# Editing a minibinder against a Sphingomonas pentapeptide repeat-containing protein

Target sequence: MSDQRFEHLSLSPAVFRDCNLARSTFDDCNLSASSFININLAGASFSDVNLSGVTIDDANIQGLTIFGYDVGALIEAACSRDKS

Starting binder sequence: SADEIAKLYAKLTPSKKEVFDLIQAKGREIAAKKIAKVKKGKKGDTTTTITNIINNINGTLITVLTLLLKYQ

Predicted structure:
Amino acid sequence: MSDQRFEHLSLSPAVFRDCNLARSTFDDCNLSASSFININLAGASFSDVNLSGVTIDDANIQGLTIFGYDVGALIEAACSRDKS
Amino acid sequence: SADEIAKLYAKLTPSKKEVFDLIQAKGREIAAKKIAKVKKGKKGDTTTTITNIINNINGTLITVLTLLLKYQ
């Protein structure tokens, strides 16, 4: 499919299992109470999204940005300072 | 909620508190800009929109706190 746009929809509840959603954009979406388990979030960006109650487990967060900050890098640096 | 943020924040190391403070400051800046834009653009039901802006920022900040606590 060349045009995979989902706009002004209510897809709750939804289950995405063994899907390739690489390079997808989530803009002005409600993802509250969603679960991201065993997921590759490398380089993902969540902008203007409600993440209240979201769980992220066993995830690759390298390059993950929140509010324009590379949270993966900031956490890694803080953890390194804590261990030194 | 503010109580949940305070509880999680208290569990952070000084290094992780610095990270959270930076992200929280940016979140507040984003929220203020959005609230100002809403007030300029519409005269109707702005209270619900402003509440949603604040809740989105606070929800994201709680997620940041849990990430800071989870990753070592």

All structures and outcomes described here are computed predictions, not laboratory measurements.

## The start of binder helix 2 and the patch around target Phe67

Does binding survive p.Thr13Arg and p.Ser15Thr intact? Yes, predicted binding stays about level with the starting design, which remains the current lead. In the loop before helix 2, binder Arg13 replaces threonine's hydrogen bond to target Asp82 with a salt bridge, and binder Lys16 also pairs with that aspartate. However, binder Thr15 lacks serine's hydrogen bond to target Arg81, and binder Tyr71 loses its bond to the target backbone. The gains and losses may cancel.

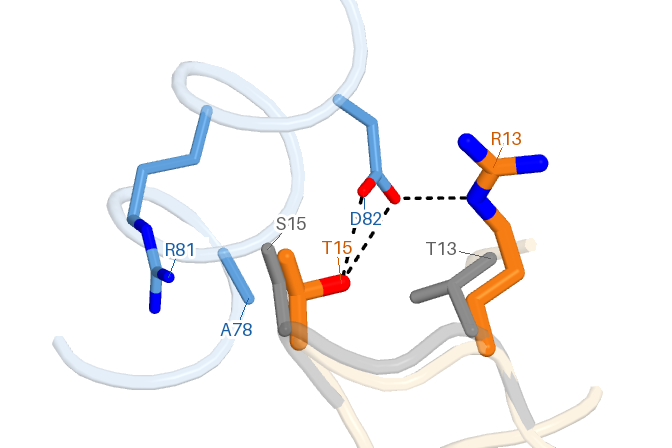
Edits p.Thr13Arg and p.Ser15Thr beside target Ala78, Arg81 and Asp82, with old side chains gray, new ones orange and target residues blue. Each close-up shows one of several predicted models, with close polar atoms joined by dashes; the text goes by what most predictions agree on, which may be fewer bonds.

Do p.Lys16Arg and p.Ile23Lys sacrifice binding strength? Yes, the predicted loss is large. In the current lead's helix 2, Lys16 only grazes the target, while Ile23 rests against target Phe67 and Tyr69. The mutant cannot be placed reliably, so its contacts are unknown. Putting a charge against those aromatic rings is a plausible cost, although the edits are not tested separately.

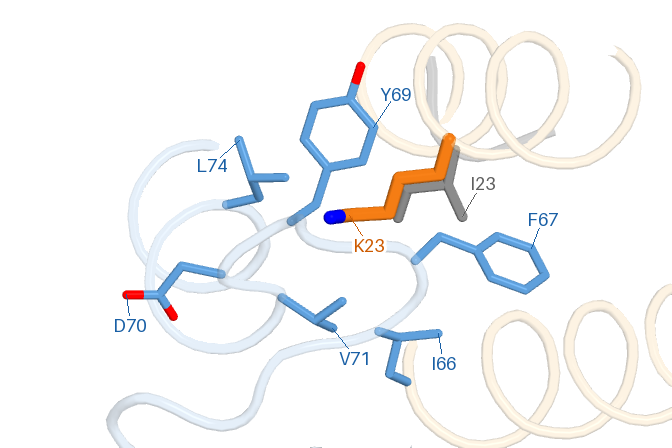
Edit p.Ile23Lys, overlaid on the earlier design's pose, near target Ile66, Phe67, Tyr69 and Leu74.

If the current lead acquires p.Lys16Gln and p.Thr60Ile, which way is binding expected to move? Upward, most likely, and this mutant becomes the current lead. On helix 3, binder Ile60 gives up threonine's hydrogen bond to the backbone of target Val49, but keeps contact with target Phe67 and adds Leu51. Binder Gln16, like the lysine, makes little contact. A better hydrophobic fit may outweigh the lost hydrogen bonds, including those from binder Thr63 and Tyr71, though either edit could contribute.

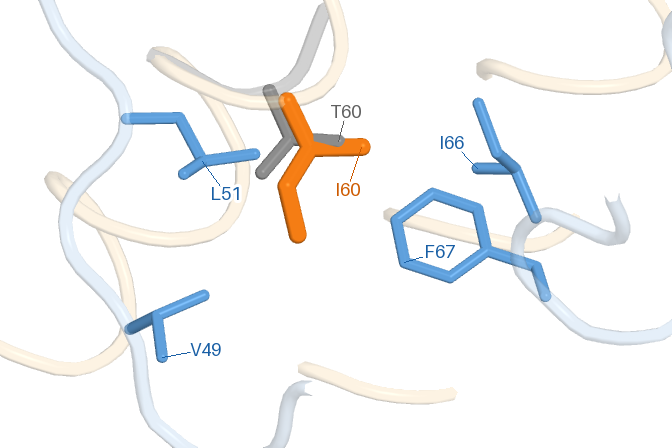
Edit p.Thr60Ile among target Val49, Leu51, Ile66 and Phe67.

## Along the target helix and across to binder helix 3

Is the predicted effect of p.Ser15Gly and p.Glu18Phe on affinity enhancing, neutral or detrimental? Detrimental, so the pair is dropped. Binder Gly15 loses serine's packing against target Ala78 and Arg81, while bonding to Asp82 through its backbone. Binder Phe18 leans on target Arg81, which glutamate only brushed, but removes a complementary charge. Binder Leu22 and Leu68 also slip off target Tyr69 and Ile75, respectively, which may matter more than the contacts gained elsewhere.

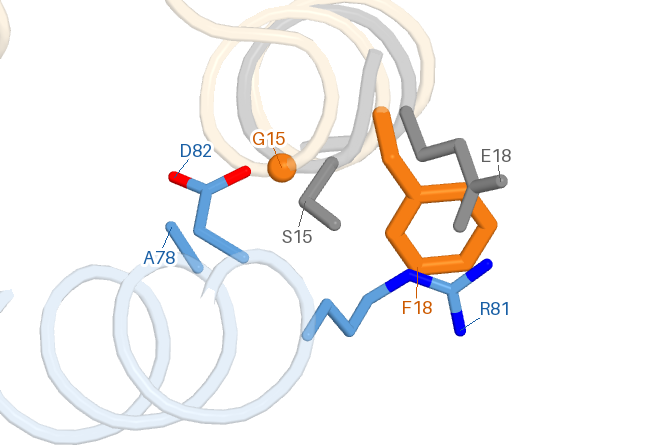
Edits p.Ser15Gly and p.Glu18Phe next to target Ala78, Arg81 and Asp82.

Does the mutant with p.Gln16Asp and p.Val19Ile bind more tightly than the current lead? No, modelled binding is far weaker. Binder Ile19 meets target Leu74 just as valine does, and binder Asp16 hardly reaches the target, so the contacts do not explain the drop. Repulsion between the new aspartate and target Asp82 is one possibility, and crowding at binder position 19 is another.

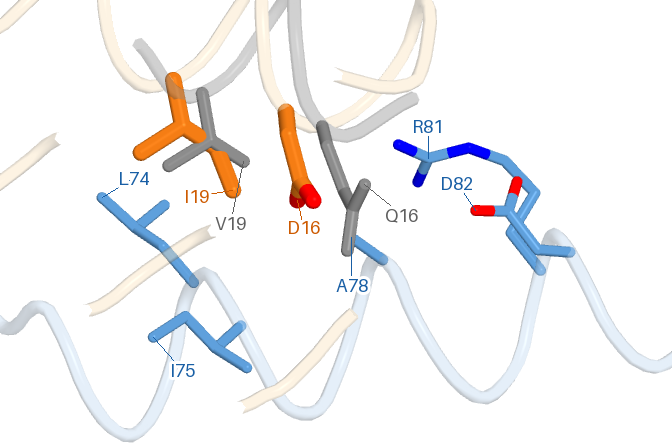
Edits p.Gln16Asp and p.Val19Ile facing target Leu74, Ala78 and Asp82.

Does binding come through p.Val19Arg and p.Leu67Tyr intact? No, it is predicted to weaken greatly. In the current lead, Val19 contacts target Leu74, and Leu67 on helix 3 contacts target Ile56. No dependable bound structure emerges for the mutant. Both sites pair aliphatic side chains, so a long charged arginine or a bulky tyrosine could each be a poor match.

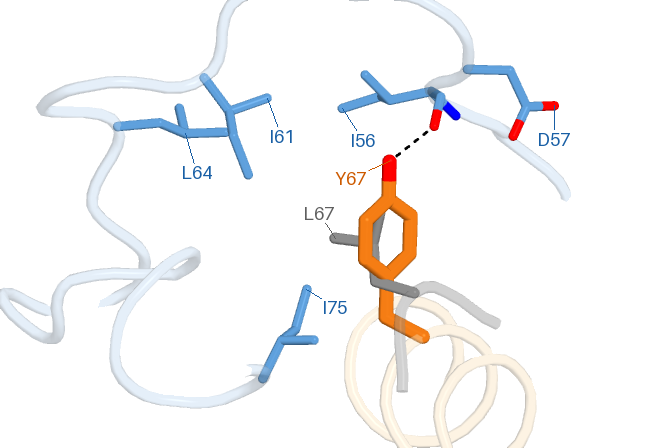
Edit p.Leu67Tyr with target Ile56, Asp57, Ile61, Leu64 and Ile75.

Is binding strength sacrificed by p.Thr13Asn and p.Gly27Glu? Yes, computed binding falls steeply. Binder Thr13 hydrogen-bonds to target Asp82 in the current lead, and binder Gly27 on helix 2 lies just within reach of target Phe67. The mutant's placement is too uncertain to assign contacts. Glutamate may force bulk and charge against the ring, although a disturbed bond at position 13 cannot be excluded.

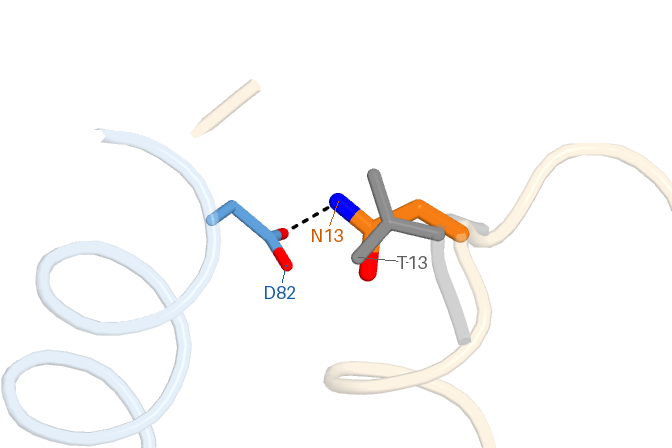
Edit p.Thr13Asn beside target Asp82.

Suppose the current lead takes on p.Glu18Asp and p.Leu67Glu: where does predicted binding go? Sharply downward, most likely. Aspartate shortens a binder side chain that only skims target Arg81, while glutamate replaces the leucine lying against target Ile56. There is no trustworthy model of the new contacts, but a carboxylate is costly to strip of water and probably suits that hydrophobic surface poorly.

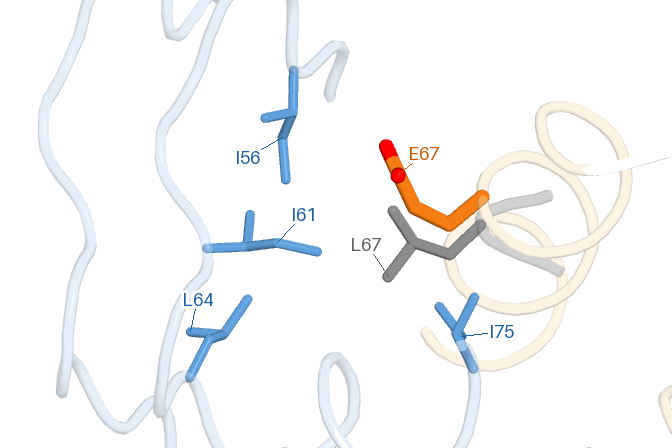
Edit p.Leu67Glu near target Ile56, Ile61, Leu64 and Ile75.

## Around target Phe67, Tyr69 and the Val49 loop

How should p.Thr13Arg with p.Asn56Trp be classed: enhancing, neutral or detrimental? Strongly detrimental to predicted affinity. Binder Arg13 again forms a salt bridge with target Asp82. On helix 3, binder Trp56 keeps asparagine's contacts with target Val49 and Asn50, adds Asp48 and Phe67, and bonds to the Val49 backbone. These gains do not account for the loss. Since Arg13 is tolerated in the first mutant, suspicion falls on the bulky tryptophan.

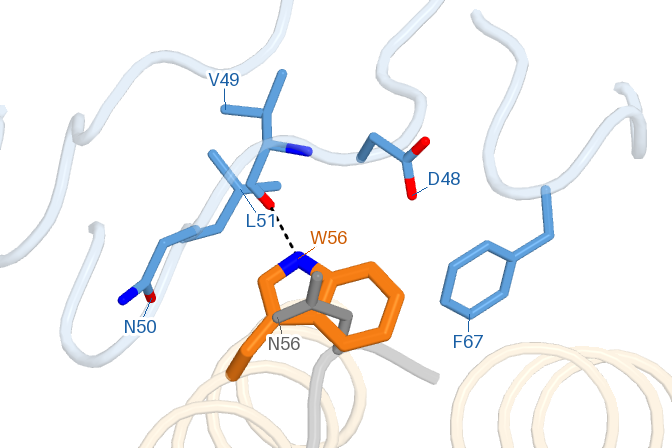
Edit p.Asn56Trp with target Asp48, Val49, Asn50, Leu51 and Phe67.

Is the target held more tightly by a mutant carrying p.Ile23Trp and p.Ile57Met? No, binding is predicted to be weaker. Where binder Ile23 touches target Phe67, tryptophan also spreads over target Ile66, Tyr69, Val71 and Leu74 and bonds to the Ile66 backbone. Meanwhile, binder Met57 loses most of isoleucine's contact with target Phe67. That loss, or strain from fitting the large ring, may outweigh the wider coverage.

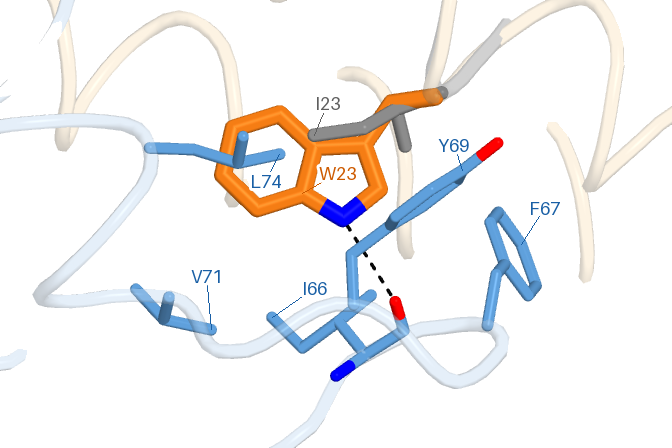
Edit p.Ile23Trp against target Ile66, Phe67, Tyr69, Val71 and Leu74.

Does binding survive p.Leu22Ile and p.Lys43Asp? Yes, it is essentially intact in the prediction, though neither edit is kept. Binder Ile22 preserves leucine's contact with target Tyr69, as seems reasonable for a hydrophobic side chain of equal size. Binder position 43 lies in a loop with no lasting target contact before or after, which probably explains why its charge can be reversed.

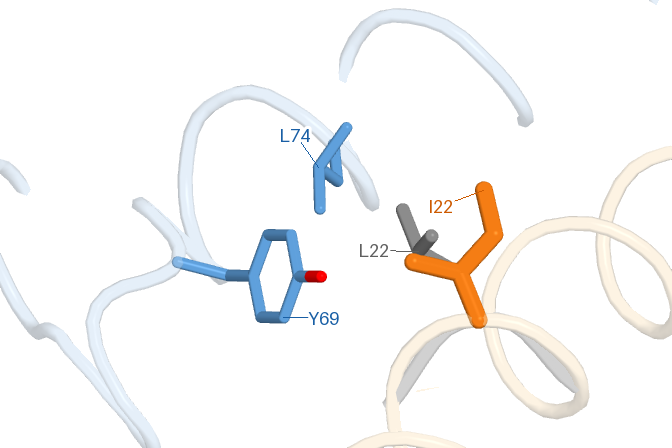
Edit p.Leu22Ile beside target Tyr69 and Leu74.

Do p.Ser15Gly and p.Thr63Ile cost binding strength? No, predicted strength improves, and this mutant becomes the current lead. Binder Thr63 only grazes the target, whereas Ile63 settles against target Leu51 and Val54. Binder Gly15 gives up serine's packing, but its backbone hydrogen-bonds to target Arg81 and Asp82. Binder Asn56 and Lys70 also gain bonds to the target backbone. Since Gly15 fares worse when paired with Phe18, the added hydrophobic packing is an attractive explanation, but neither edit is isolated.

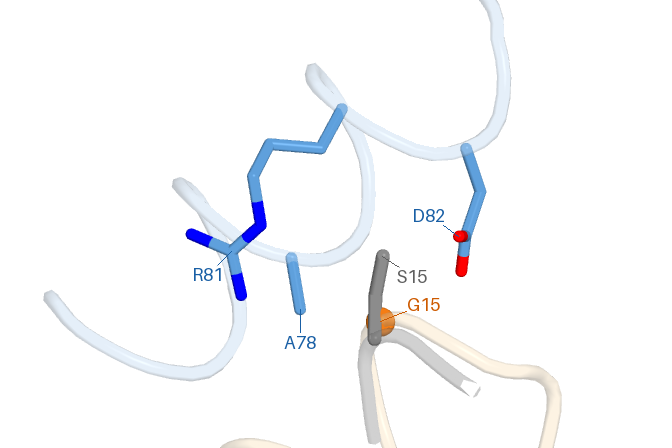
Edit p.Ser15Gly next to target Ala78, Arg81 and Asp82.

## The end of binder helix 3 and its neighbours on helix 2

If p.Leu68Tyr and p.Lys70Asn enter the current lead, which way does modelled binding move? Most likely far downward. Binder Tyr68 retains leucine's contact with target Ile75. Binder Asn70, shorter than lysine and uncharged, loses both the salt bridge to target Asp57 and the bond to the backbone of target Ile56. Binder Leu22 and Tyr71 also lose packing. The missing lysine probably matters, though tyrosine's bulk may unsettle its neighbours too.

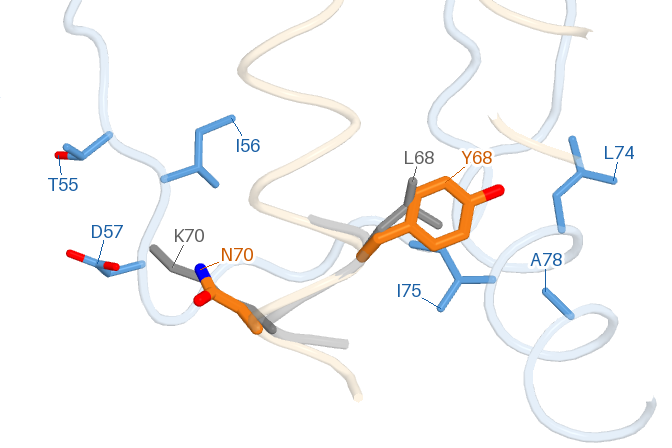
Edits p.Leu68Tyr and p.Lys70Asn with target Ile56, Asp57 and Ile75.

Are p.Leu22Tyr and p.Tyr71Ile together enhancing, neutral or detrimental? Detrimental to computed affinity. Binder Tyr22 keeps leucine's contact with target Tyr69 and adds Leu74. Just past helix 3, binder Ile71 still meets target Ile75 and gains Cys79, but loses tyrosine's contact with target Ile61 and its hydrogen bond to the Ala59 backbone. This suggests that position 71 benefits from tyrosine's reach and polar tip, although position 22 may share responsibility.

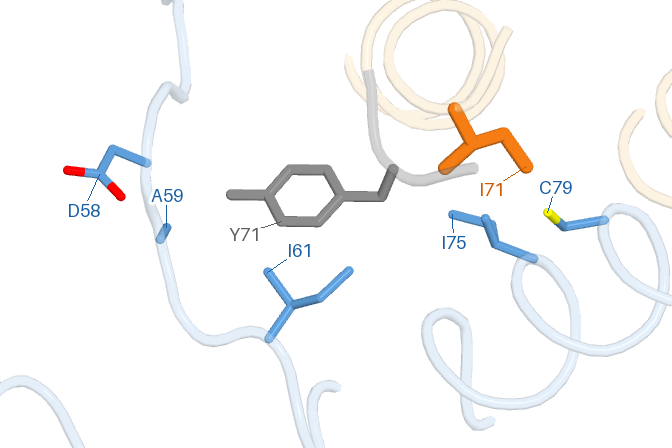
Edit p.Tyr71Ile among target Ala59, Ile61, Ile75 and Cys79.

Does a mutant with p.Val19Phe and p.Lys70Thr bind the target more tightly than the current lead? No, weaker binding is expected. Binder Phe19 extends valine's contact with target Leu74 to Ala77 and Ala78, while binder Gly15 loses its bond to target Arg81. Binder Thr70 keeps neither of lysine's links to target Ile56 and Asp57. Both replacements of Lys70 accompany a decline, which supports a role for it without clearing Phe19.

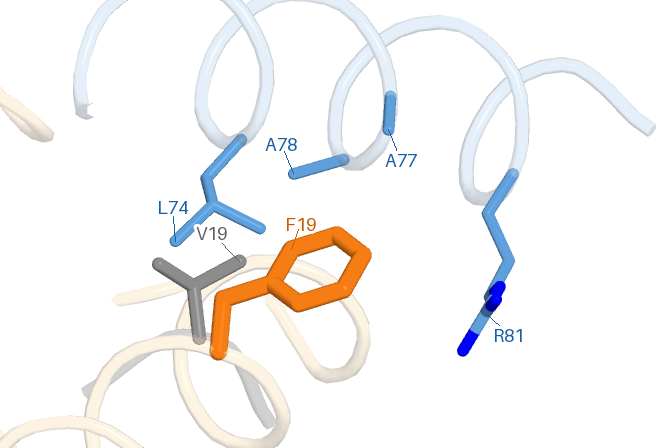
Edit p.Val19Phe facing target Leu74, Ala77, Ala78 and Arg81.

Does binding withstand p.Gln16Arg and p.Ile30Met? Yes, it is predicted to stay about the same, and the current lead is retained. Binder Arg16 turns glutamine's glancing contact with target Asp82 into a salt bridge, and binder Met30 rests on target Phe67 as isoleucine does. The bridge may be too exposed to water to add much. Tolerance of Arg16 here also points toward Lys23 as the likelier problem in the second mutant.

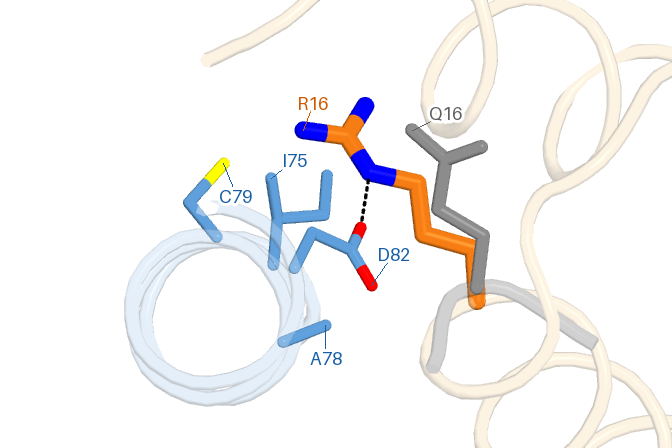
Edit p.Gln16Arg near target Ile75, Ala78, Cys79 and Asp82.

Do p.Gln16Ile and p.Leu67His sacrifice binding strength? Yes, by a large predicted margin. Binder Ile16 makes only faint contact, like glutamine, but nearby Thr13 loses hold of target Asp82, and binder Gly15 loses its bond to target Arg81. In the current lead, Leu67 lightly touches target Ile61, Leu64, Val71 and Ile75, whereas histidine presses a polar ring against Ile61. Every replacement of Leu67 accompanies a large drop, suggesting that this site prefers an aliphatic side chain, though each comes with another edit.

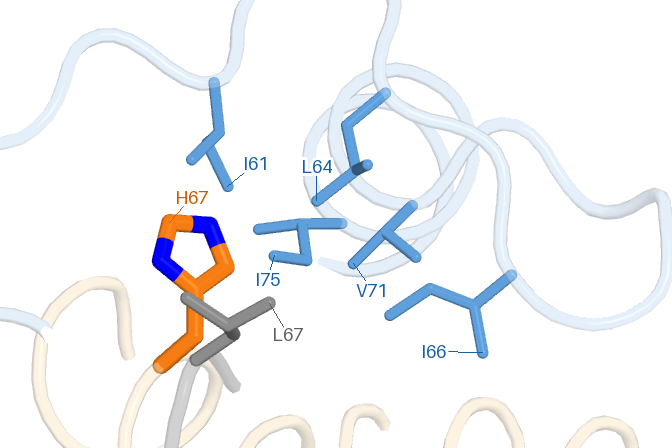
Edit p.Leu67His among target Ile61, Leu64, Ile66, Val71 and Ile75.

## The whole interface

The best design overall carries p.Ser15Gly, p.Lys16Gln, p.Thr60Ile and p.Thr63Ile. It is predicted to bind far better than the starting design, and its interface is modelled with confidence.

Final binder sequence: SADEIAKLYAKLTPGQKEVFDLIQAKGREIAAKKIAKVKKGKKGDTTTTITNIINNINGILIIVLTLLLKYQ

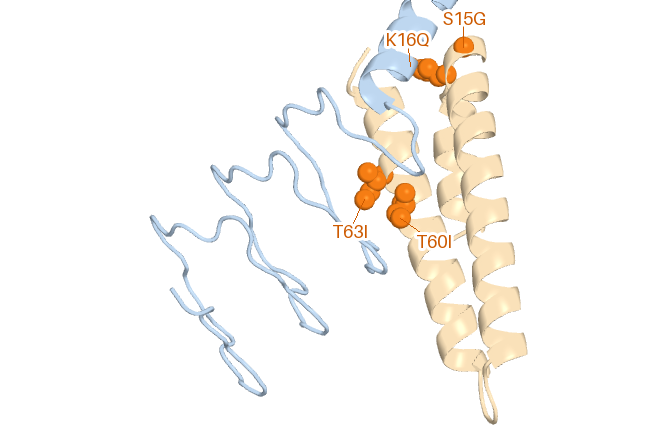
The final complex, with the target pale blue, the binder pale orange and side chains that differ from the start shown as orange spheres.

The predictions favor a binder face built from medium-sized aliphatic side chains. Binder Ile23, Ile30, Ile57 and Ile60 gather around target Phe67, while binder Leu22, Ile23 and Lys26 cover target Tyr69. The binder's Ile63 meets target Leu51 and Val54, and its Val19, Val64 and Leu68 meet target Leu74, Ile66 and Ile75, respectively. Both improving mutants replace a helix 3 threonine with isoleucine near target Leu51, each alongside another edit. Binder Leu67 appears worth keeping despite its light contact.

Around this core, the predictions favor specific polar partners: binder Lys70 for target Asp57, binder Lys34 for target Asp48, and binder Asn56 and Tyr71 for the target backbone. Binder Thr13, Glu18 and the Gly15 backbone engage the target helix at Arg81 and Asp82, and binder position 16 accepts glutamine or arginine.

They disfavor mutants that put charged or polar groups at binder positions 19, 23 or 67, add an acid at 16 or 27, or remove Lys70. Extra bulk also calls for caution: every mutant that introduces phenylalanine, tyrosine or tryptophan is predicted to bind less well, even when the new ring touches more of the target.